The target was a TetR-family transcriptional regulator from Desulfatibacillum, and the sequence used may represent just one domain of it.

Target sequence: MSNQGLSSPEINRKRILEAARSLILNEGMEALSMRKLAQESGLALRTIYNLFGAKEHVVLAIFEQGTEGIEKALDDVERAMCEGEWQPSYYIILLRAMEKVFFDNQKLLKPAIQASASLHRMGSGAAHEMHQRRTQKFLNTLNTAVDKELLWGDVDLETAAILMYRNYFSVAALWAEGELSDRDLVVQGRYNILTIIHTFVRDPVRQKKALDLLRELKEQ

The site was a largely helical surface where nonpolar side chains such as Tyr90, Ile93 and Ala97 lay among charged ones such as Asp76, Arg79, Arg96 and Lys100. The binder was a 65-residue miniprotein with three helices.

Starting binder: MKKPSIETLVELAQAFAHALQSFNEDAFTDPTFKDAEDYLREDYPDASEDEVKEVMKRLRERLGA

Here is the predicted structure of the unmutated complex.
Amino acid sequence: MSNQGLSSPEINRKRILEAARSLILNEGMEALSMRKLAQESGLALRTIYNLFGAKEHVVLAIFEQGTEGIEKALDDVERAMCEGEWQPSYYIILLRAMEKVFFDNQKLLKPAIQASASLHRMGSGAAHEMHQRRTQKFLNTLNTAVDKELLWGDVDLETAAILMYRNYFSVAALWAEGELSDRDLVVQGRYNILTIIHTFVRDPVRQKKALDLLRELKEQ
Amino acid sequence: MKKPSIETLVELAQAFAHALQSFNEDAFTDPTFKDAEDYLREDYPDASEDEVKEVMKRLRERLGA
Repeated sequence: MSNQGLSSPEINRKRILEAARSLILNEGMEALSMRKLAQESGLALRTIYNLFGAKEHVVLAIFEQGTEGIEKALDDVERAMCEGEWQPSYYIILLRAMEKVFFDNQKLLKPAIQASASLHRMGSGAAHEMHQRRTQKFLNTLNTAVDKELLWGDVDLETAAILMYRNYFSVAALWAEGELSDRDLVVQGRYNILTIIHTFVRDPVRQKKALDLLRELKEQ
Repeated sequence: MKKPSIETLVELAQAFAHALQSFNEDAFTDPTFKDAEDYLREDYPDASEDEVKEVMKRLRERLGA
């Protein structure tokens, strides 16, 4: 019964998510059902319903797993701000890594992004909590940058953080639906961050750097 | 534009490696460290070979590889 370091629901959750990822990768999103998850995980159907409620929440959890690194990475960017060497390009680090994650894992992440977007529109508490937590990570970096006098602080930083995260997620959702190309994801995602940061940067040299990064995207 | 310090480059490489963690159930892997190294070389082409090696050495020590 007891696991070395994990509770029984945590073990079951991990088994369900491993089964779901395998099903999507090997058989496609259409193969995913709560019954098929029970078969592949070796768990009772009721257990899966108790932990997730619907297959869309299983897929939301896959999205969360596939992109969980962004939260630690934002902490690292914030730490770099504390050292006084921050540049607008430091947010682009995160986007480059996320672009690679998305492109390398399209079979899992495209349906996962679509499920996250759908659940968010439907008012899912789990989807709201995940998006809010990640928005807060962006806000923490903006607050630190203001404390370090890198950004103007007499503006609504919460709205800025909301837009940095929400706009990027919207671009990713359109990409996942096939409406935007891989290049569109890169260009629009980076424009979102750079135009917001360019507006708030106090230092003219760093502000010009943000503009130069936007110019470079045009050339690509 | 001034090149970042070695310590800042380590923080940036760490940020990149952390963001790449996708479905990562275990420790960081050699492909992840290679991707972080490629990032450093692409974005900071003025960093010397010795500087990149030092950054990667410190990154591996931090992340337990």

All structures and binding outcomes described here were computed, and none was measured. Each mutant was made from the working design, meaning the best one so far, and compared with it.

## Mutant 1: Ser22Gln

Binder Ser22, in the loop after the first helix, rested against target Gly66. In the Ser22Gln variant, the binder's predicted hold on the target was weaker. The glutamine kept that contact and hydrogen-bonded to target Asn105, while binder Gln21 gained a hydrogen bond to target Lys72. However, binder Phe23 lost its packing on Asn105. The longer side chain may have crowded its neighbor, at a cost the new bonds did not repay.

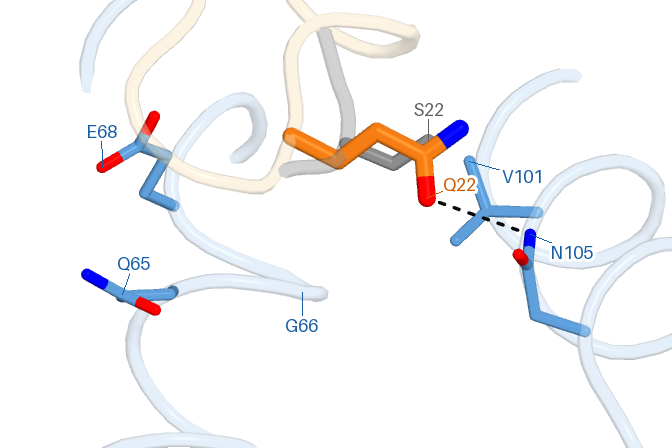
Ser22Gln near target Gln65, Gly66, Glu68, Val101 and Asn105, with the old side chain gray, the new one orange and target residues blue. Throughout, dashed lines are the polar contacts of just the one model drawn; the text counts only contacts that most of the models share.

## Mutant 2: Asn24Asp

In the same binder loop, Asn24 only grazed target Glu68. In a word, the prediction for Asn24Asp was neutral. The aspartate made no lasting contact with the target, so there was probably little to lose here, even with a negative charge added near a glutamate. Asn24 stayed.

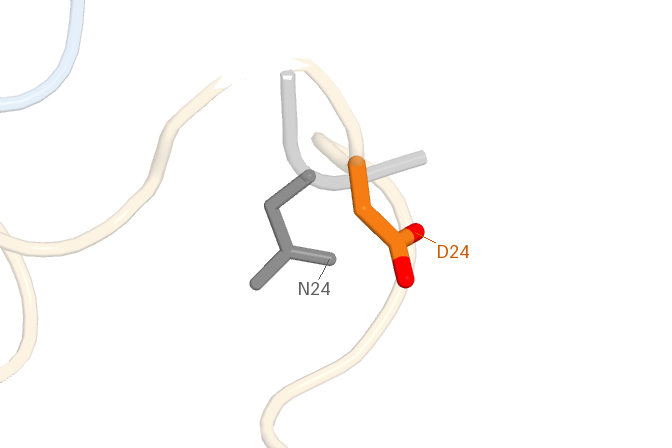
Asn24Asp, with no target residue near enough to be drawn.

## Mutant 3: Ser22Gly

This mutation removed the side chain of binder Ser22, which lay against target Gly66. With Ser22Gly, the modelled hold on the target tightened, and this became the working design. The glycine only brushed target Gln65, Gly66 and Val101. Binder Glu25 gained a salt bridge to target Lys14, although the backbone hydrogen bond from binder Phe23 to target Gln65 disappeared, as did the salt bridge from binder Asp35 to target Lys100. Taken with the glutamine result, this suggested a tight spot where less bulk, or glycine's greater backbone freedom, let the loop settle.

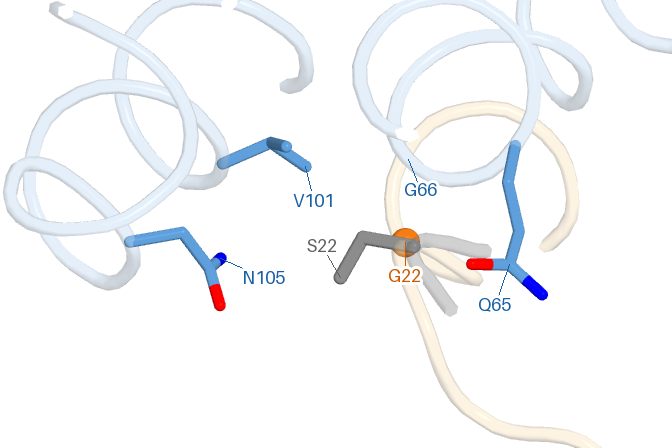
Ser22Gly beside target Gln65, Gly66, Val101 and Asn105.

## Mutant 4: Pro4Val

Pro4, just ahead of the binder's first helix, made glancing contact with target Tyr90. Pro4Val left predicted binding level with the working design. The valine had no consistent target contact, and the proline's rigid ring apparently mattered little at this edge of the interface. The mutation was not kept.

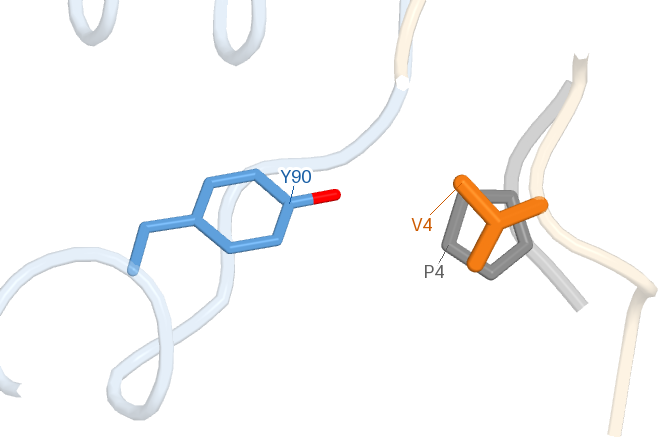
Pro4Val near target Tyr90.

## Mutant 5: Asp35Glu

Asp35, on the binder's second helix, now scarcely reached target Lys100. In the Asp35Glu variant, the computed hold was essentially unchanged. The longer glutamate packed on Lys100 and restored the salt bridge. Surface ion pairs often yield little because both charges are already well served by water, which may explain the result. Asp35 was retained.

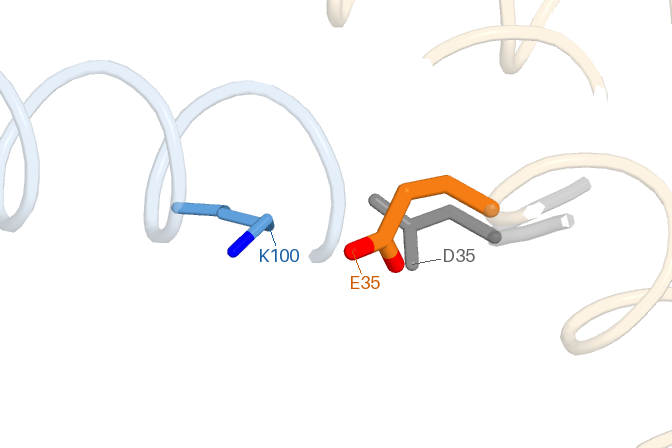
Asp35Glu beside target Lys100.

## Mutant 6: Glu42Leu

Further along that helix, binder Glu42 formed a salt bridge with target Arg96. The predicted effect of Glu42Leu was neutral, and it was set aside. Leucine packed against Arg96 instead, while binder Glu25 gained a hydrogen bond to target Gln65 and binder Asp35 regained its bridge to target Lys100. Arginine offers a hydrocarbon stem as well as a charge, so one kind of contact may have replaced the other.

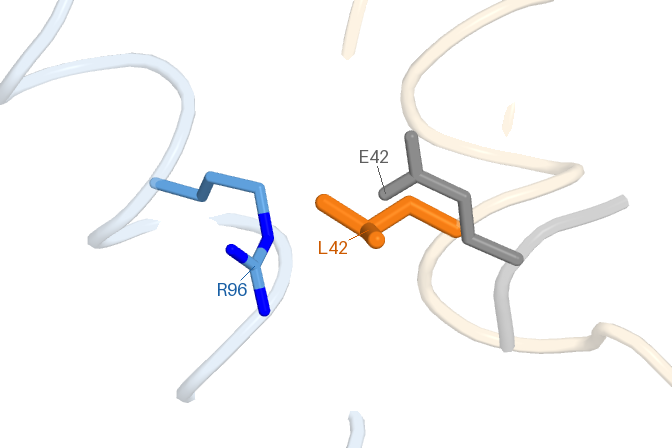
Glu42Leu beside target Arg96.

## Mutant 7: Leu20Val

Leu20, late in the binder's first helix, packed on target Ala97 and Lys100. With Leu20Val, the expected hold stayed about the same. Valine reached both residues, and binder Asp35 again paired with Lys100. A smaller nonpolar side chain seemed sufficient to cover this patch, but it offered no advantage and Leu20 remained.

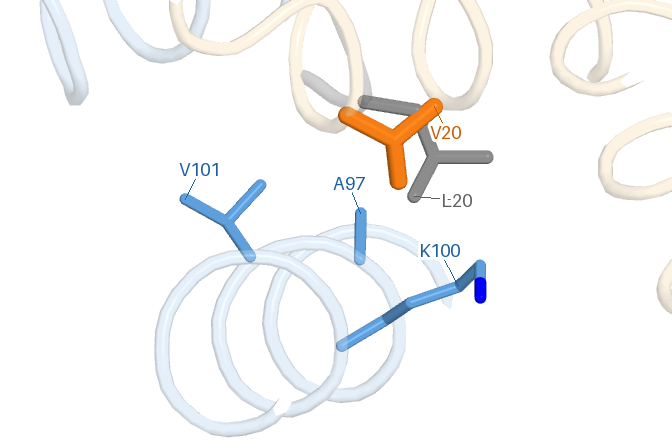
Leu20Val near target Ala97, Lys100 and Val101.

## Mutant 8: Gln14Arg and Tyr39Gln

Binder Gln14, on the first helix, packed on target Asp76 and hydrogen-bonded to it, while binder Tyr39, on the second, packed on target Ile93. With Gln14Arg and Tyr39Gln together, predicted binding was flat against the working design. Arg14 formed a salt bridge with Asp76 but also came near the like charge of target Arg79. Gln39 leaned on target Arg96 instead of Ile93, and Arg96 lost its packing with binder Phe16 and its bridge to binder Glu42. Gains and losses may have cancelled, though the two mutations could not be separated. Neither was carried forward.

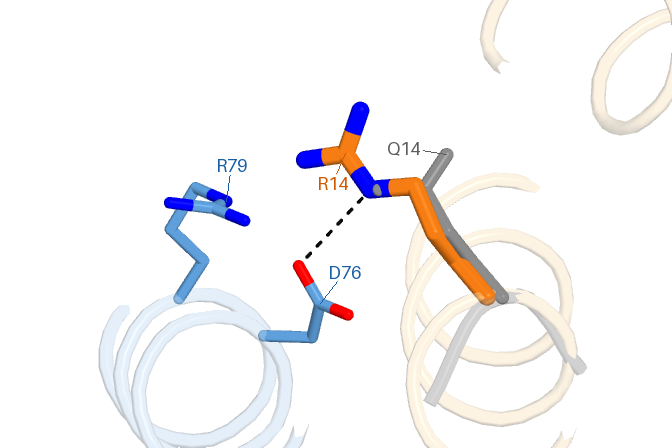
Gln14Arg beside target Asp76 and Arg79.

## Mutant 9: Glu11Ile and Ala19Arg

Both positions lay on the binder's first helix. Glu11 packed on target Arg79 and Ala80 and formed a salt bridge with Arg79, close to the acidic Asp76 and Glu83. Ala19 lightly touched a mostly nonpolar target patch of Gly69, Ile70, Ala73, Ala97, Met98 and Val101.

In the Glu11Ile and Ala19Arg variant, the predicted hold was far weaker. Ile11 packed on Asp76, Arg79 and Ala80 without the salt bridge, and Arg19 lay against target Ala97, Lys100 and Val101. Binder His18 lost its packing on Ala73, and binder Tyr44 took over from Tyr39 on target Ile93. A long, charged side chain probably fitted poorly where alanine had sat, but the loss of Glu11 could also have contributed.

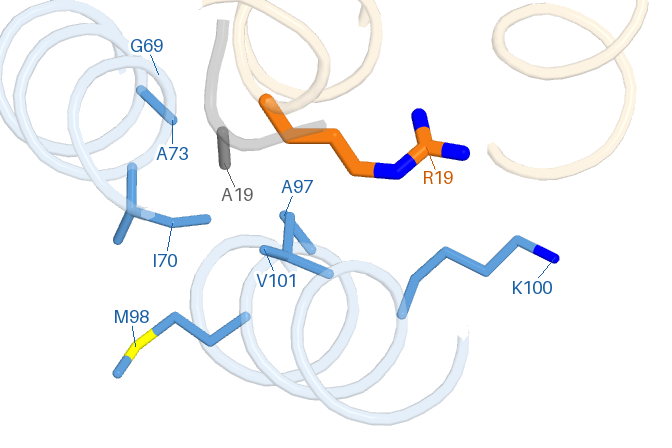
Ala19Arg among target Gly69, Ile70, Ala73, Ala97, Met98, Lys100 and Val101.

## Mutant 10: Thr8Val

Thr8, early in the binder's first helix, skimmed target Ala80, Glu83, Gly84 and Tyr90. For Thr8Val, the prediction in a word was better, and it joined Ser22Gly in the working design. The valine packed steadily on Glu83. Valine has nearly the shape of threonine, with a methyl in place of the hydroxyl, so the likely benefit was a more nonpolar surface that shed water more easily as the helix met the target.

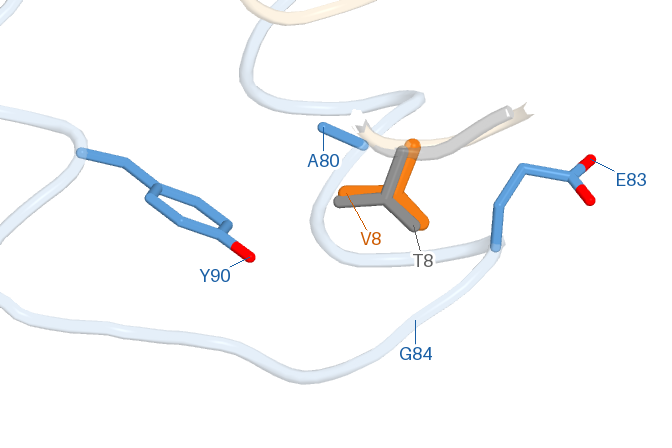
Thr8Val near target Ala80, Glu83, Gly84 and Tyr90.

## Mutant 11: Glu11Val and Phe23Tyr

Binder Glu11 still paired with target Arg79. Binder Phe23, in the loop, nestled among target Arg21, Ile62, Gln65, Gly66, Asn105, Leu108 and Leu109. With Glu11Val and Phe23Tyr, the computed hold loosened. Tyrosine kept the same neighbors and added a hydrogen bond to the Ile62 backbone. Val11 packed on target Asp76, Arg79 and Ala80 but could form no salt bridge, and binder Val8 slipped off target Glu83. The cost could have come from losing the bridge, from burying a hydroxyl, or from both.

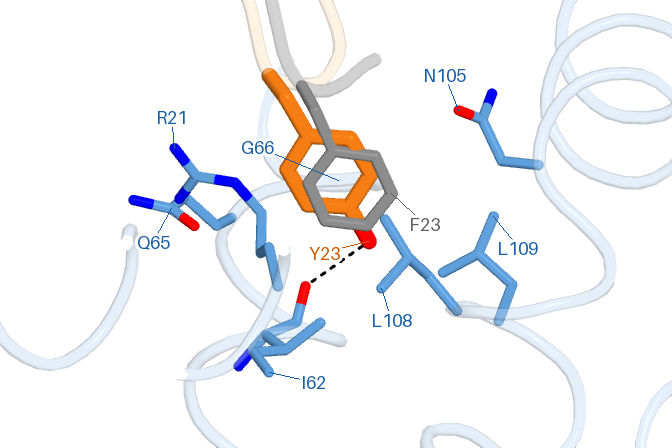
Phe23Tyr among target Arg21, Ile62, Gln65, Gly66, Asn105, Leu108 and Leu109.

## Mutant 12: Phe16Tyr

Phe16, midway along the binder's first helix, packed on target Ile93, Arg96 and Ala97. Phe16Tyr left modelled binding about where it had been. The tyrosine ring touched the same residues, and its hydroxyl found no target partner, so it probably acted much as phenylalanine had. It was not adopted.

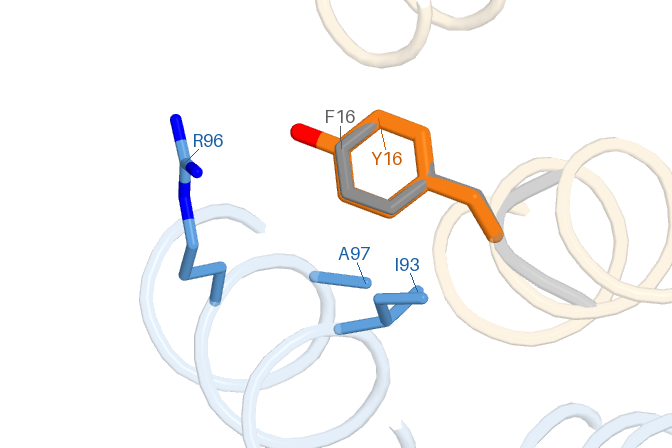
Phe16Tyr against target Ile93, Arg96 and Ala97.

## Mutant 13: Gln14Ser

This mutation shortened binder Gln14, which hydrogen-bonded to target Asp76. In the Gln14Ser variant, the predicted hold was unchanged. Serine preserved both the bond and the packing on Asp76, and binder Tyr39 gained contact with target Arg96. The position seemed to accept hydrogen-bond donors of quite different lengths. Gln14 stayed in place.

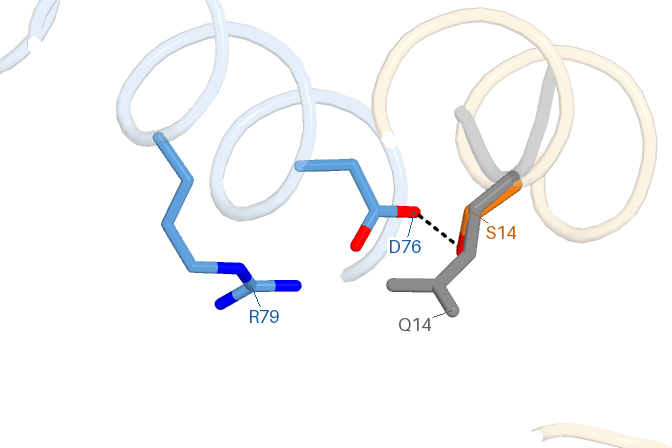
Gln14Ser beside target Asp76 and Arg79.

## Mutant 14: Met1Leu

The binder's first residue, Met1, lay on target Gln87 and Lys209. The computed verdict on Met1Leu was neutral. Leucine kept those contacts and also reached target Val205 and Arg206. Chain ends tend to be mobile, which may be why the wider contact earned nothing. The working design kept Met1.

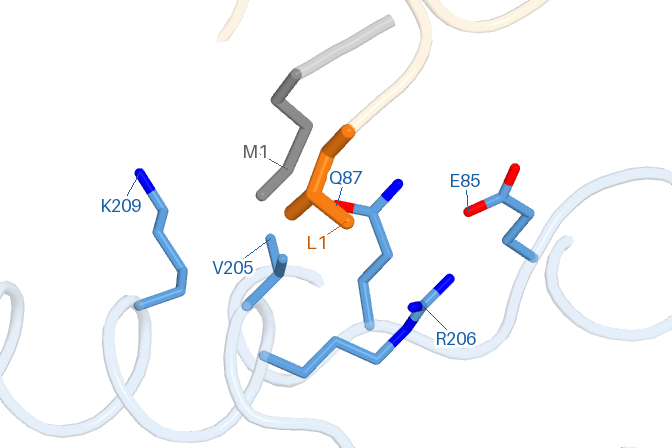
Met1Leu near target Glu85, Gln87, Val205, Arg206 and Lys209.

## Mutant 15: Phe16Val and Val55Ala

Binder Phe16 covered target Ile93, Arg96 and Ala97, whereas Val55, on the binder's third helix, had no regular contact with the target. With Phe16Val and Val55Ala, the predicted hold tightened, and both mutations entered the working design. Val16 packed only on Ile93, and Ala55 remained out of contact. Binder Lys2 gained a salt bridge to target Glu85 and a backbone hydrogen bond to target Gln87. Binder Val8 reached target Tyr90, while binder Leu12 let go of Ile93. Less bulk may have allowed the binder to reseat with its N-terminal end closer to the target, but neither mutation was tested alone.

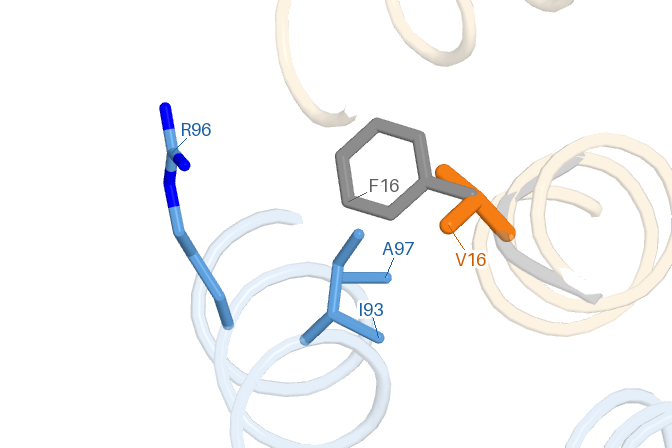
Phe16Val near target Ile93, Arg96 and Ala97.

## Mutant 16: Phe23Gln

Binder Phe23 still occupied the pocket lined by target Ile62, Leu108, Leu109 and their neighbors. Phe23Gln lowered predicted binding relative to the working design. The glutamine left the pocket, packing on target Gln65 and Glu68 and hydrogen-bonding to the Gln65 backbone and to Glu68. At the other end of the interface, binder Lys2 lost its links to target Glu85 and Gln87. Polar surface contacts apparently could not replace a buried aromatic ring, which pointed to Phe23 as an anchor.

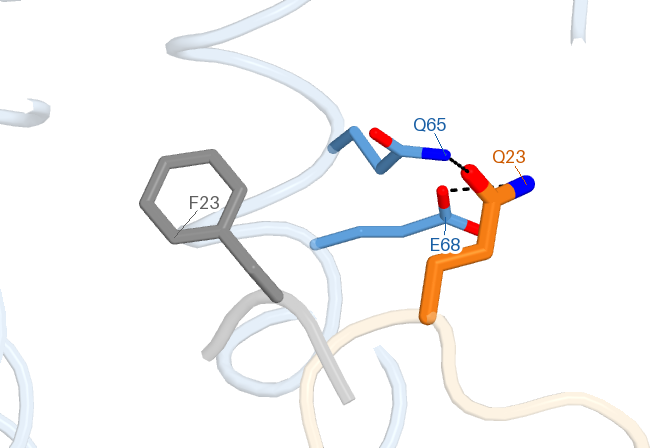
Phe23Gln near target Gln65 and Glu68, with the old binder laid onto the new pose.

## Mutant 17: Leu12Lys

Leu12, on the binder's first helix, packed on target Ala80 and Tyr90. In the Leu12Lys variant, the expected hold was weaker. Lysine hydrogen-bonded to target Ser89 and lay along Tyr90 and Ile93, but no longer packed on Ala80. Binder Met1 lost contact with target Val205 and Arg206, and binder Lys2 lost its bridge to target Glu85. Bringing a charge into this largely nonpolar patch probably cost more than the hydrogen bond returned.

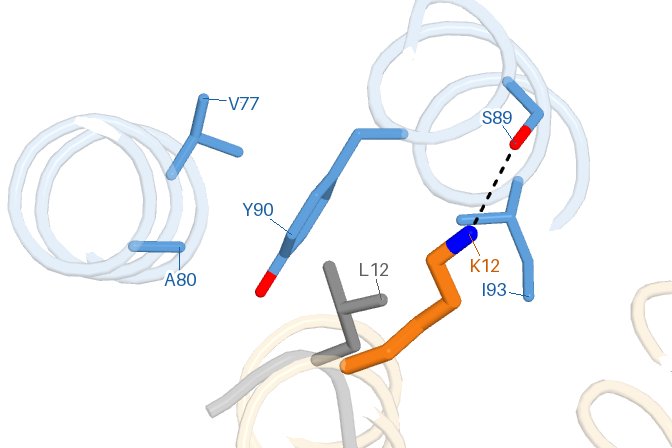
Leu12Lys among target Val77, Ala80, Ser89, Tyr90 and Ile93.

## Mutant 18: Asp35Arg

This mutation reversed the charge of binder Asp35, which made only faint contact with target Lys100. The predicted outcome of Asp35Arg was neutral, and it was not kept. Arginine packed on Lys100 despite their like charges, and binder Ala19 gained packing on target Met98. Since glutamate had also made little difference, position 35 was probably exposed enough for water to screen either charge.

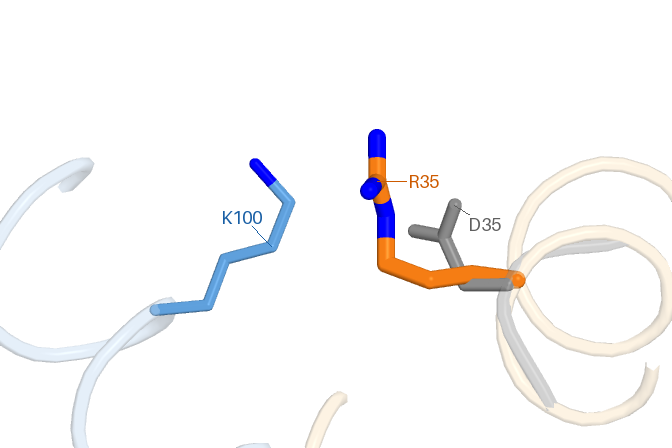
Asp35Arg beside target Lys100.

## What the target wanted

The best design overall was mutant 15, carrying Thr8Val, Phe16Val, Ser22Gly and Val55Ala. Its predicted binding was far better than that of the starting design, and its interface was modelled with confidence.

Final binder: MKKPSIEVLVELAQAVAHALQGFNEDAFTDPTFKDAEDYLREDYPDASEDEVKEAMKRLRERLGA

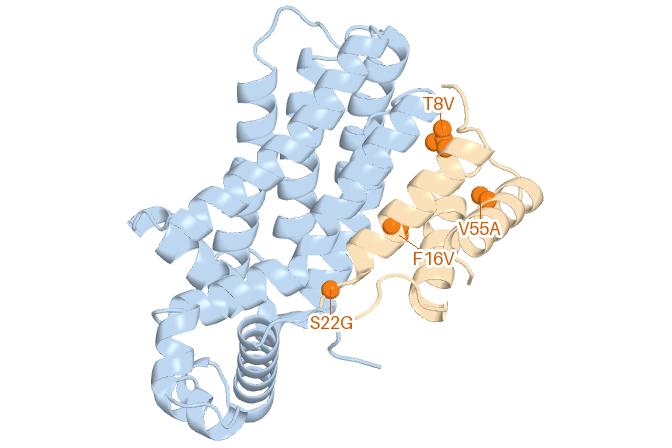
The whole final complex, with the target pale blue, the binder pale orange and side chains that differ from the start shown as orange spheres.

The predictions favored an interface carried by the binder's first helix and the loop after it. They favored phenylalanine at binder position 23, in the pocket by target Ile62, Leu108 and Leu109, with glycine beside it at 22. Along the helix they favored nonpolar side chains: valine at 8 and leucine at 12 around target Tyr90, and leucine or valine at 20 against target Ala97. Valine at 16, on target Ile93, was favored in combination with Ala55.

Among the polar contacts, binder position 14 accepted glutamine or serine opposite target Asp76. Binder Glu11, paired with target Arg79, and the small Ala19 looked worth preserving, although they were only changed in double mutants. Binder positions 1, 4, 24, 35 and 42 tolerated the substitutions tried.

The predictions argued against a long side chain at binder position 22, a polar replacement for the ring at 23, and a positive charge at 12 or, less certainly, 19. Added hydrogen bonds and surface salt bridges were no dependable route to stronger predicted binding, and every improvement came with side chains that were smaller or less polar.